Engineer: The target is an ABM domain-containing protein from Burkholderiales. The site in question spans helices, loops and a short stretch of strand, and the binder is a nanobody.

Target: MIRVIYRWRVDPERAEEFAAAWREVTRHIQQACPDARGSVLLKSQLDAHVYLAVARWDSIDAWRDSREAEDLVPAPLVERMRAAAGGPASYEIFDELPDWAPH

Starting nanobody: QVQLQESGGGLVQAGGSLRLSCAASGHTFYLNAMGWFRQAPGKEREFVGAISNFLGTTSYADSVKDRFTISRDNAKNTVYLEMNNLKPEDTAVYYCAALATPFGRRSKGENYDYWGQGTQVTVSS

Analyst: Every structure and every shift in binding here comes from calculation, with no measurement behind it. Numbering is sequential along each chain, not by an antibody scheme. Each step is compared with the parent, the best design so far.

Engineer: What comes of L55F+G104D+R106S+D113S, which changes Leu55 in CDR2 and makes CDR3 less positive?

Analyst: The starting nanobody has no reliable placement on the target, so the old residues have no contacts to describe. Predicted affinity falls. The variant cannot be placed reliably either, leaving the loss unexplained.

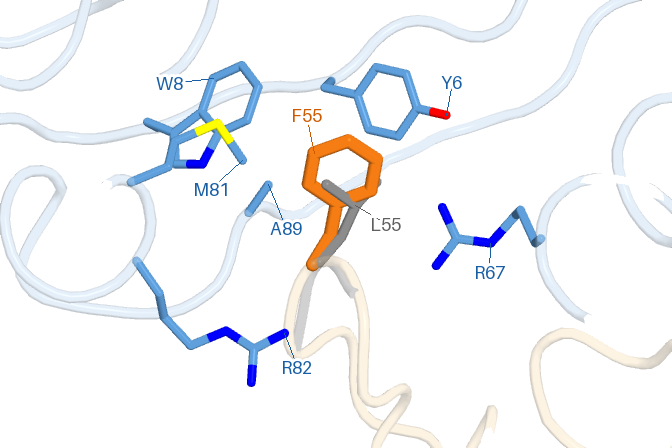
L55F, with the old side chain in gray, the new in orange and target residues including Trp8, Arg67 and Arg82 in blue, the old binder overlaid on the new pose. In every panel, a dashed line is a polar contact in that particular model; only those that persist from model to model count as bonds in the text.

Engineer: And G104L alone, giving a flexible CDR3 glycine a hydrophobic side chain?

Analyst: The calculation disfavors it. How the nanobody sits is uncertain both before and after.

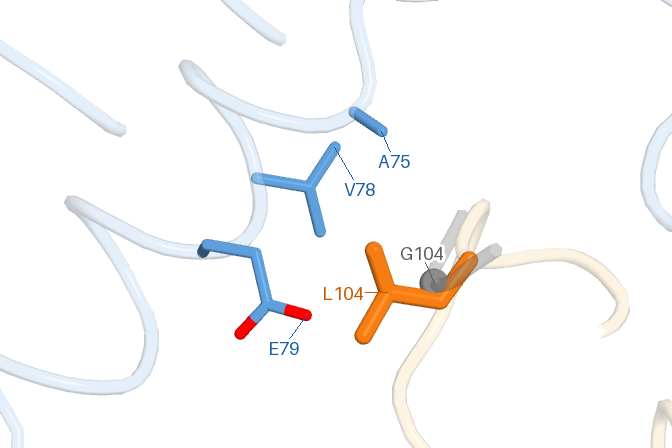
G104L with target Ala75, Val78 and Glu79.

Engineer: S52E+A100Q+P102S adds an acid to CDR2 and makes CDR3 more polar. How does it fare?

Analyst: It is a predicted loss. Removing proline may loosen the loop, but there are no trustworthy contacts to support that.

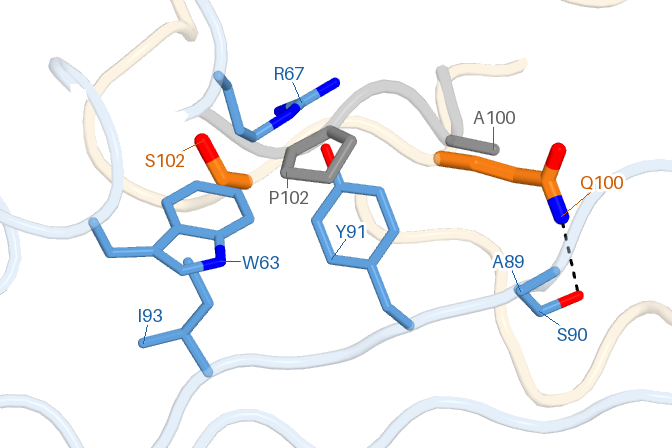
P102S and A100Q with target Trp63, Arg67 and Tyr91, the old binder overlaid on the new pose.

Engineer: What about N111I, exchanging a CDR3 amide for a branched hydrocarbon?

Analyst: That is predicted to be harmful, and the binding mode stays unresolved.

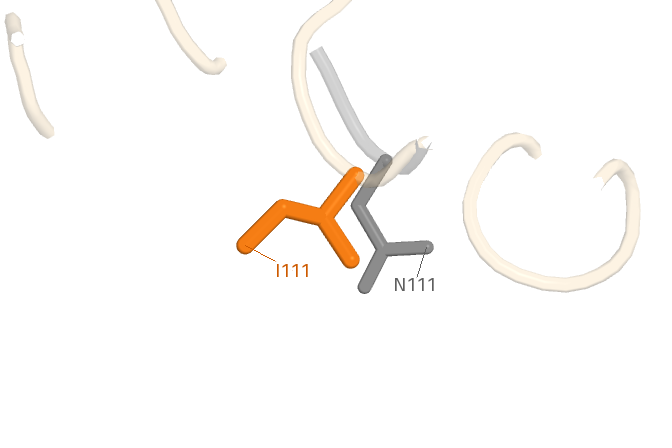
N111I, the old binder overlaid on the new pose, with no target residue near enough to draw.

Engineer: L55M+T57R+R106Y+S107D redistributes charge across CDR2 and CDR3. What happens?

Analyst: Predicted affinity falls, with no dependable geometry to say why. The starting sequence remains the parent.

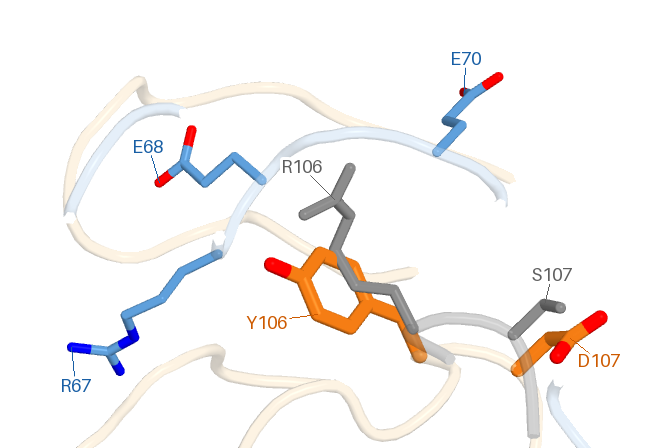
R106Y and S107D with target Arg67, Glu68 and Glu70.

Engineer: And Y30N, replacing an aromatic ring in CDR1 with a small amide?

Analyst: Tyr30 has no assignable contacts. The substitution brings a predicted gain and becomes the parent. The nanobody now has a credible pose, with Asn30 resting against target Ser90 and Tyr91 and hydrogen bonding to the Tyr91 backbone. A short amide probably suits this exposed strand better than a bulky ring.

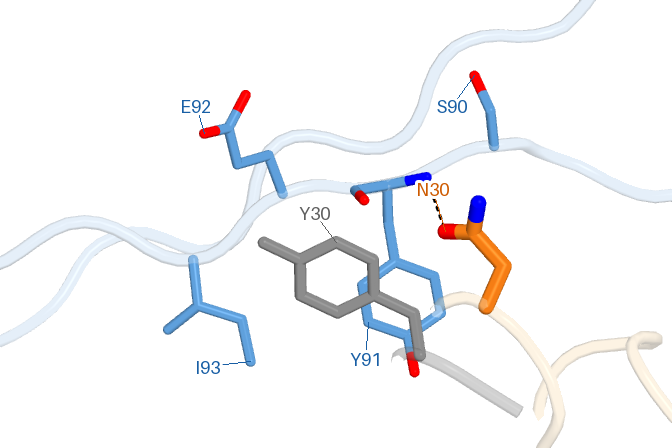
Y30N with target Ser90, Tyr91, Glu92 and Ile93.

Engineer: What does G104L do on this parent?

Analyst: Gly104 only grazes target Glu70 and Val78. Predicted affinity falls sharply, and the pose becomes uncertain. In this setting the loop may be unable to accommodate leucine.

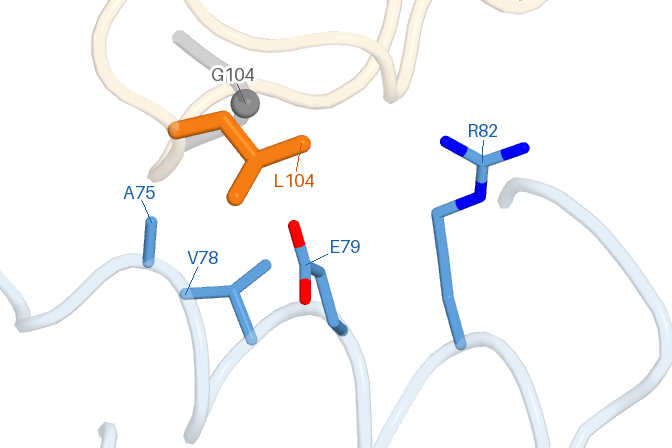
G104L with target Ala75, Val78, Glu79 and Arg82.

Engineer: How about K108Q, removing a positive charge from CDR3?

Analyst: Lys108 makes marginal contact with target Ala75 and Glu79. The substitution is predicted to be harmless but no help, and is not kept. Gln108 has no lasting contact. Binder Phe54 gains a backbone hydrogen bond to target Glu68, while binder Arg105 loses its hold on target Glu70 and Val73. Position 108 seems peripheral.

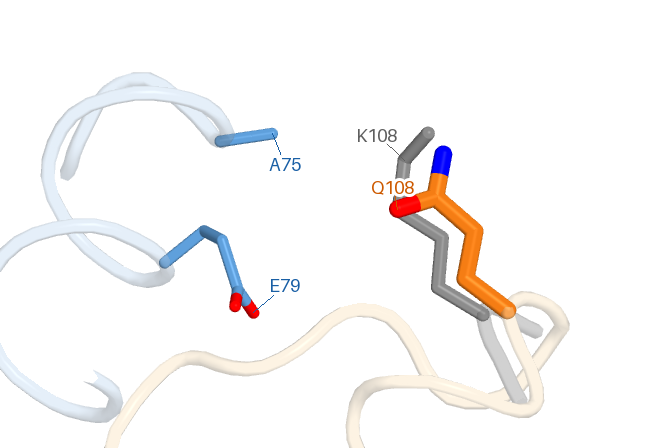
K108Q with target Ala75 and Glu79.

Engineer: What follows from N32M+T101L+P102M+F103M?

Analyst: In CDR1, Asn32 hydrogen bonds to target Arg67. In CDR3, Thr101 lies against and hydrogen bonds to target Arg82, Pro102 brushes target Val78, and Phe103 sits against target Val25, Ile29 and Val73. The predicted loss is large, and no reliable pose survives. Losing polar partners, loop stiffness or aromatic packing could each contribute.

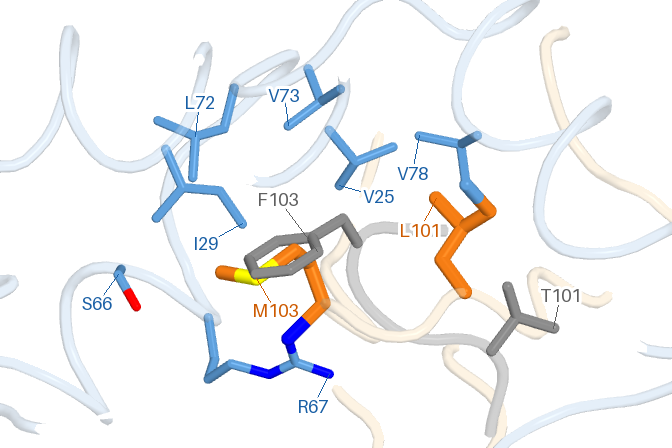
F103M and T101L with target Val25, Ile29, Val73 and Val78.

Engineer: And S52T+L55K+F103Y?

Analyst: In CDR2, Ser52 hydrogen bonds to target Glu68, which Leu55 also engages through packing and a backbone hydrogen bond. Phe103 occupies that hydrophobic patch around target Ile29. Predicted affinity rises, and all three are carried forward.

Thr52 keeps the hydrogen bond and adds packing against Glu68. Lys55 retains leucine's contacts and forms a salt bridge with target Asp65. Tyr103 nestles against target Ile29, Ser66, Leu72 and Val73, hydrogen bonding to Ser66. Each appears to extend an existing role, though their shares cannot be separated.

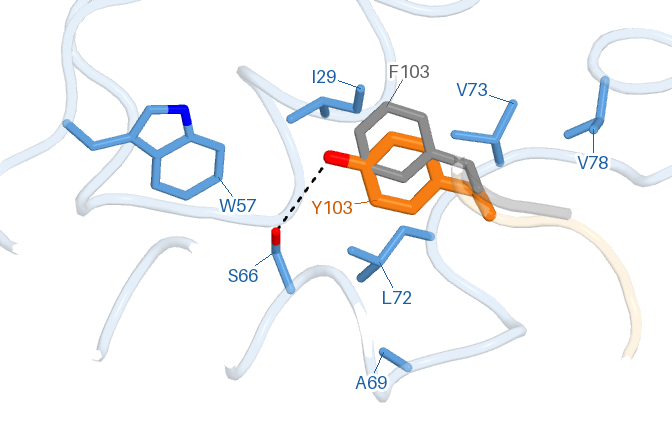
F103Y with target Ile29, Ser66, Leu72 and Val73.

Engineer: Where does N32Y+K55H+N111D lead?

Analyst: Asn32 lies against and hydrogen bonds to target Arg67, Lys55 pairs with target Asp65, and Asn111 skims target Glu79 and Arg82. The combination is disfavored by the calculation. Tyr32 has no steady partner, His55 offers Asp65 a hydrogen bond in place of the salt bridge, and Asp111 sits near the similarly charged Glu79. Neighboring CDR1 and CDR2 contacts also rearrange. Poorer polar and charge matching is a plausible cause.

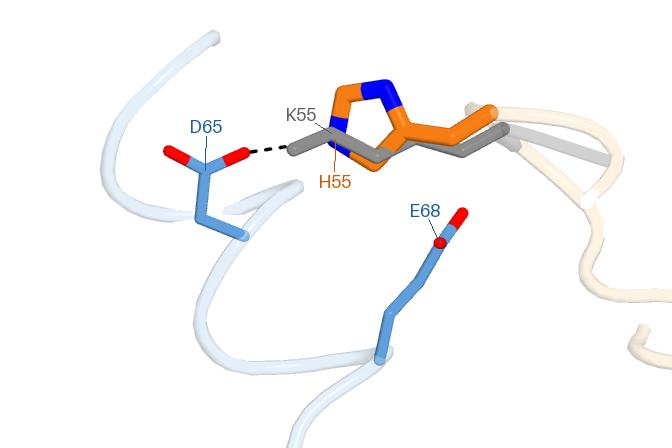
K55H with target Asp65 and Glu68.

Engineer: What about A100Y+Y103V+D113S, all in CDR3?

Analyst: Ala100 and Asp113 both touch target Pro88, Asp113 forms a salt bridge with target Arg82, and Tyr103 covers the hydrophobic patch. Predicted affinity drops steeply, and the placement is no longer reliable. Crowding at 100, a missing ring at 103 and the lost charge at 113 are all possible reasons.

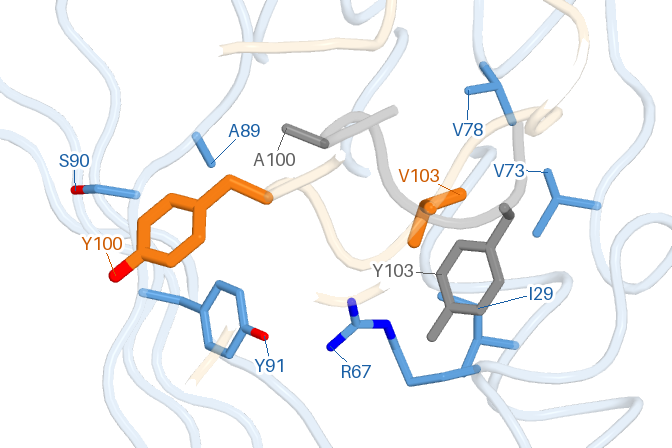
Y103V and A100Y with target Ile29, Arg67, Val73 and Tyr91.

Engineer: How does G104L fare on the current parent?

Analyst: Gly104 still scarcely reaches target Glu70 and Val78. The result is a large predicted gain, and Leu104 joins the parent. It packs against target Ala75 and Val78, a nonpolar helix surface suited to leucine. Binder Tyr103 loses its hydrogen bond to target Ser66 but gains a backbone-to-backbone one with target Asp71. Binder Phe54 shifts from target Arg67 to Glu68, and binder Thr57 loses its bond to Glu68.

The same substitution is disfavored on both earlier parents. This parent differs from the previous one only by S52T+L55K+F103Y, so the benefit depends on something in that set. Neighboring Tyr103 may position the loop for leucine, but no variant isolates it.

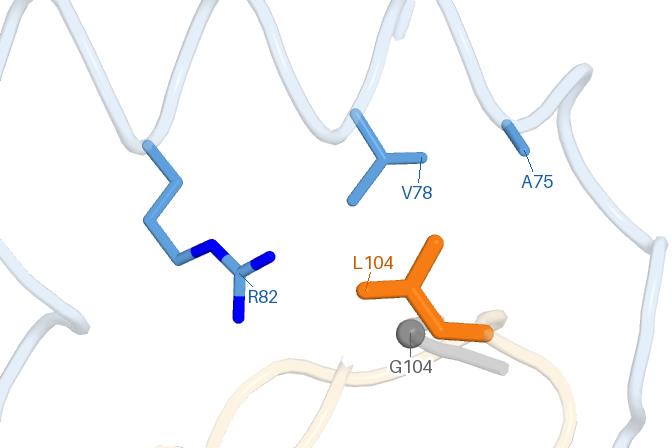
G104L with target Ala75, Val78 and Arg82.

Engineer: And N53R, adding a positive charge to CDR2?

Analyst: Asn53 lightly touches target Glu68. Predicted affinity is essentially unchanged, so the parent stays. Arg53 makes a backbone hydrogen bond to Glu68 but no salt bridge, and binder Lys55 stops packing there. A nearby opposite charge does not guarantee a useful pair.

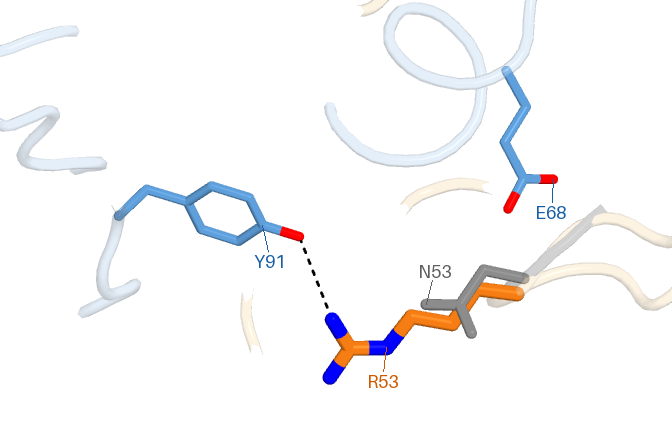
N53R with target Glu68 and Tyr91.

Engineer: What is the effect of F29H+N32D+R105K+D113E?

Analyst: In CDR1, the Phe29 backbone hydrogen bonds to target Tyr91, and Asn32 bonds to target Arg67. In CDR3, Arg105 lies against target Glu70 and Asp71, forming a salt bridge with the latter, and Asp113 pairs with target Arg82. The calculation favors the set, which becomes the parent.

Asp32 now makes a salt bridge with Arg67. His29 and Glu113 preserve their predecessors' contacts, while Lys105 hardly reaches Glu70. Binder Thr57 regains its bond to target Glu68 as Phe54 lets go of it, and binder Tyr103 leaves target Ser66. The new charge pair at 32 may outweigh the losses, but it is never tested alone.

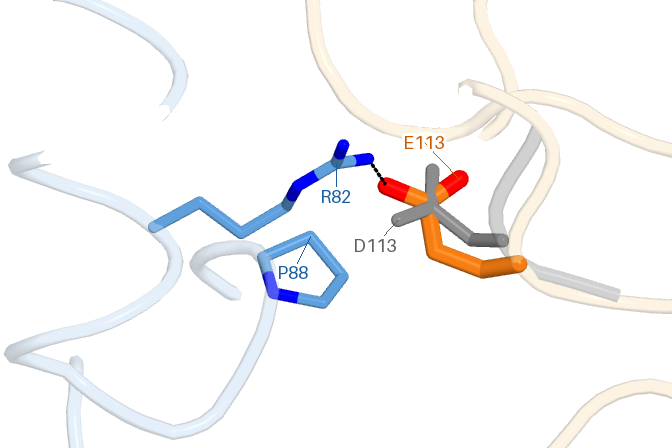
D113E with target Arg82 and Pro88.

Engineer: And D32Q+F54E+R106K?

Analyst: Asp32 pairs with target Arg67, and Phe54 in CDR2 rests on target Trp63 and Arg64. Arg106 in CDR3 hydrogen bonds to the target Glu68 backbone and holds target Glu70 by packing, a salt bridge and a backbone hydrogen bond. This step is predicted to be harmful.

Gln32 only hydrogen bonds to Arg67. Glu54 gains a salt bridge with Arg64 but leaves Trp63, and Lys106 keeps the polar contacts without the packing. The new salt bridge probably fails to repay what is given up.

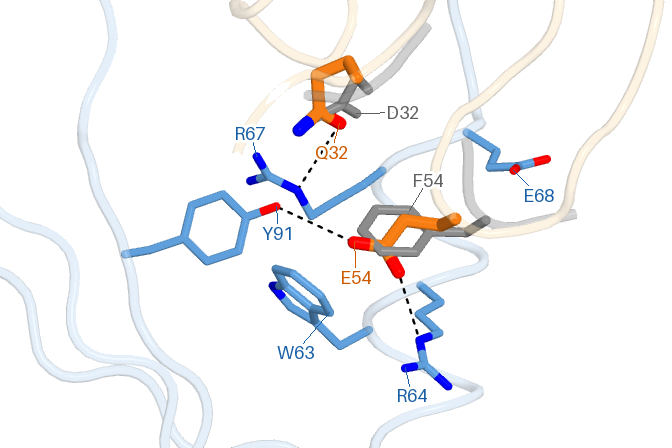
F54E and D32Q with target Trp63, Arg64 and Arg67.

Engineer: Which design comes out best overall?

Analyst: The one carrying F29H+Y30N+N32D+S52T+L55K+F103Y+G104L+R105K+D113E. It has a confidently modelled interface and a large predicted gain over the start.

Final nanobody: QVQLQESGGGLVQAGGSLRLSCAASGHTHNLDAMGWFRQAPGKEREFVGAITNFKGTTSYADSVKDRFTISRDNAKNTVYLEMNNLKPEDTAVYYCAALATPYLKRSKGENYEYWGQGTQVTVSS

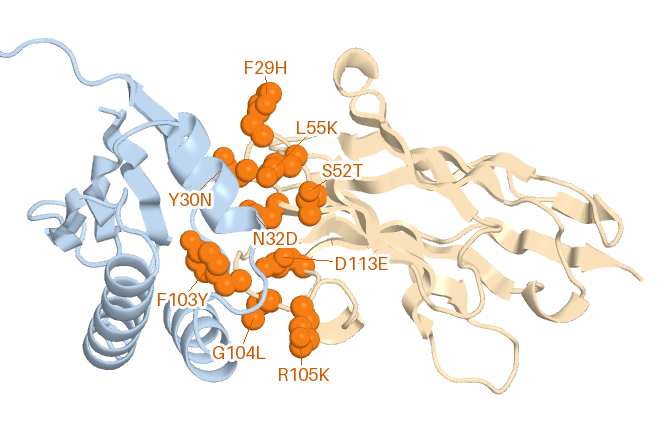
The final complex, with the target pale blue, the binder pale orange and side chains that differ from the start as orange spheres.

Engineer: So what does this target want from a binder?

Analyst: The predictions favor a hydrophobic CDR3 tip surrounded by matched charges. An aromatic residue at 103 covers target Ile29, Leu72 and Val73. Leucine at 104 covers target Ala75 and Val78, though it is favored only with Thr52, Lys55 and Tyr103 present.

Around that tip, the favored design has acids at 32 and 113 for target Arg67 and Arg82, and bases at 55 and 106 for target Asp65 and Glu70. A small amide at 30 meets the target Tyr91 backbone. Threonines at 52 and 57 bond to target Glu68, another at 101 bonds to target Arg82, and a ring at 54 rests on target Trp63. Of the retained substitutions, only Y30N and G104L are tested alone.

The calculation disfavors combinations that put larger neutral residues at 32, remove the ring at 54 or 103, or place an acid at 111 near target Glu79. It also suggests revisiting a rejected substitution once its surroundings change.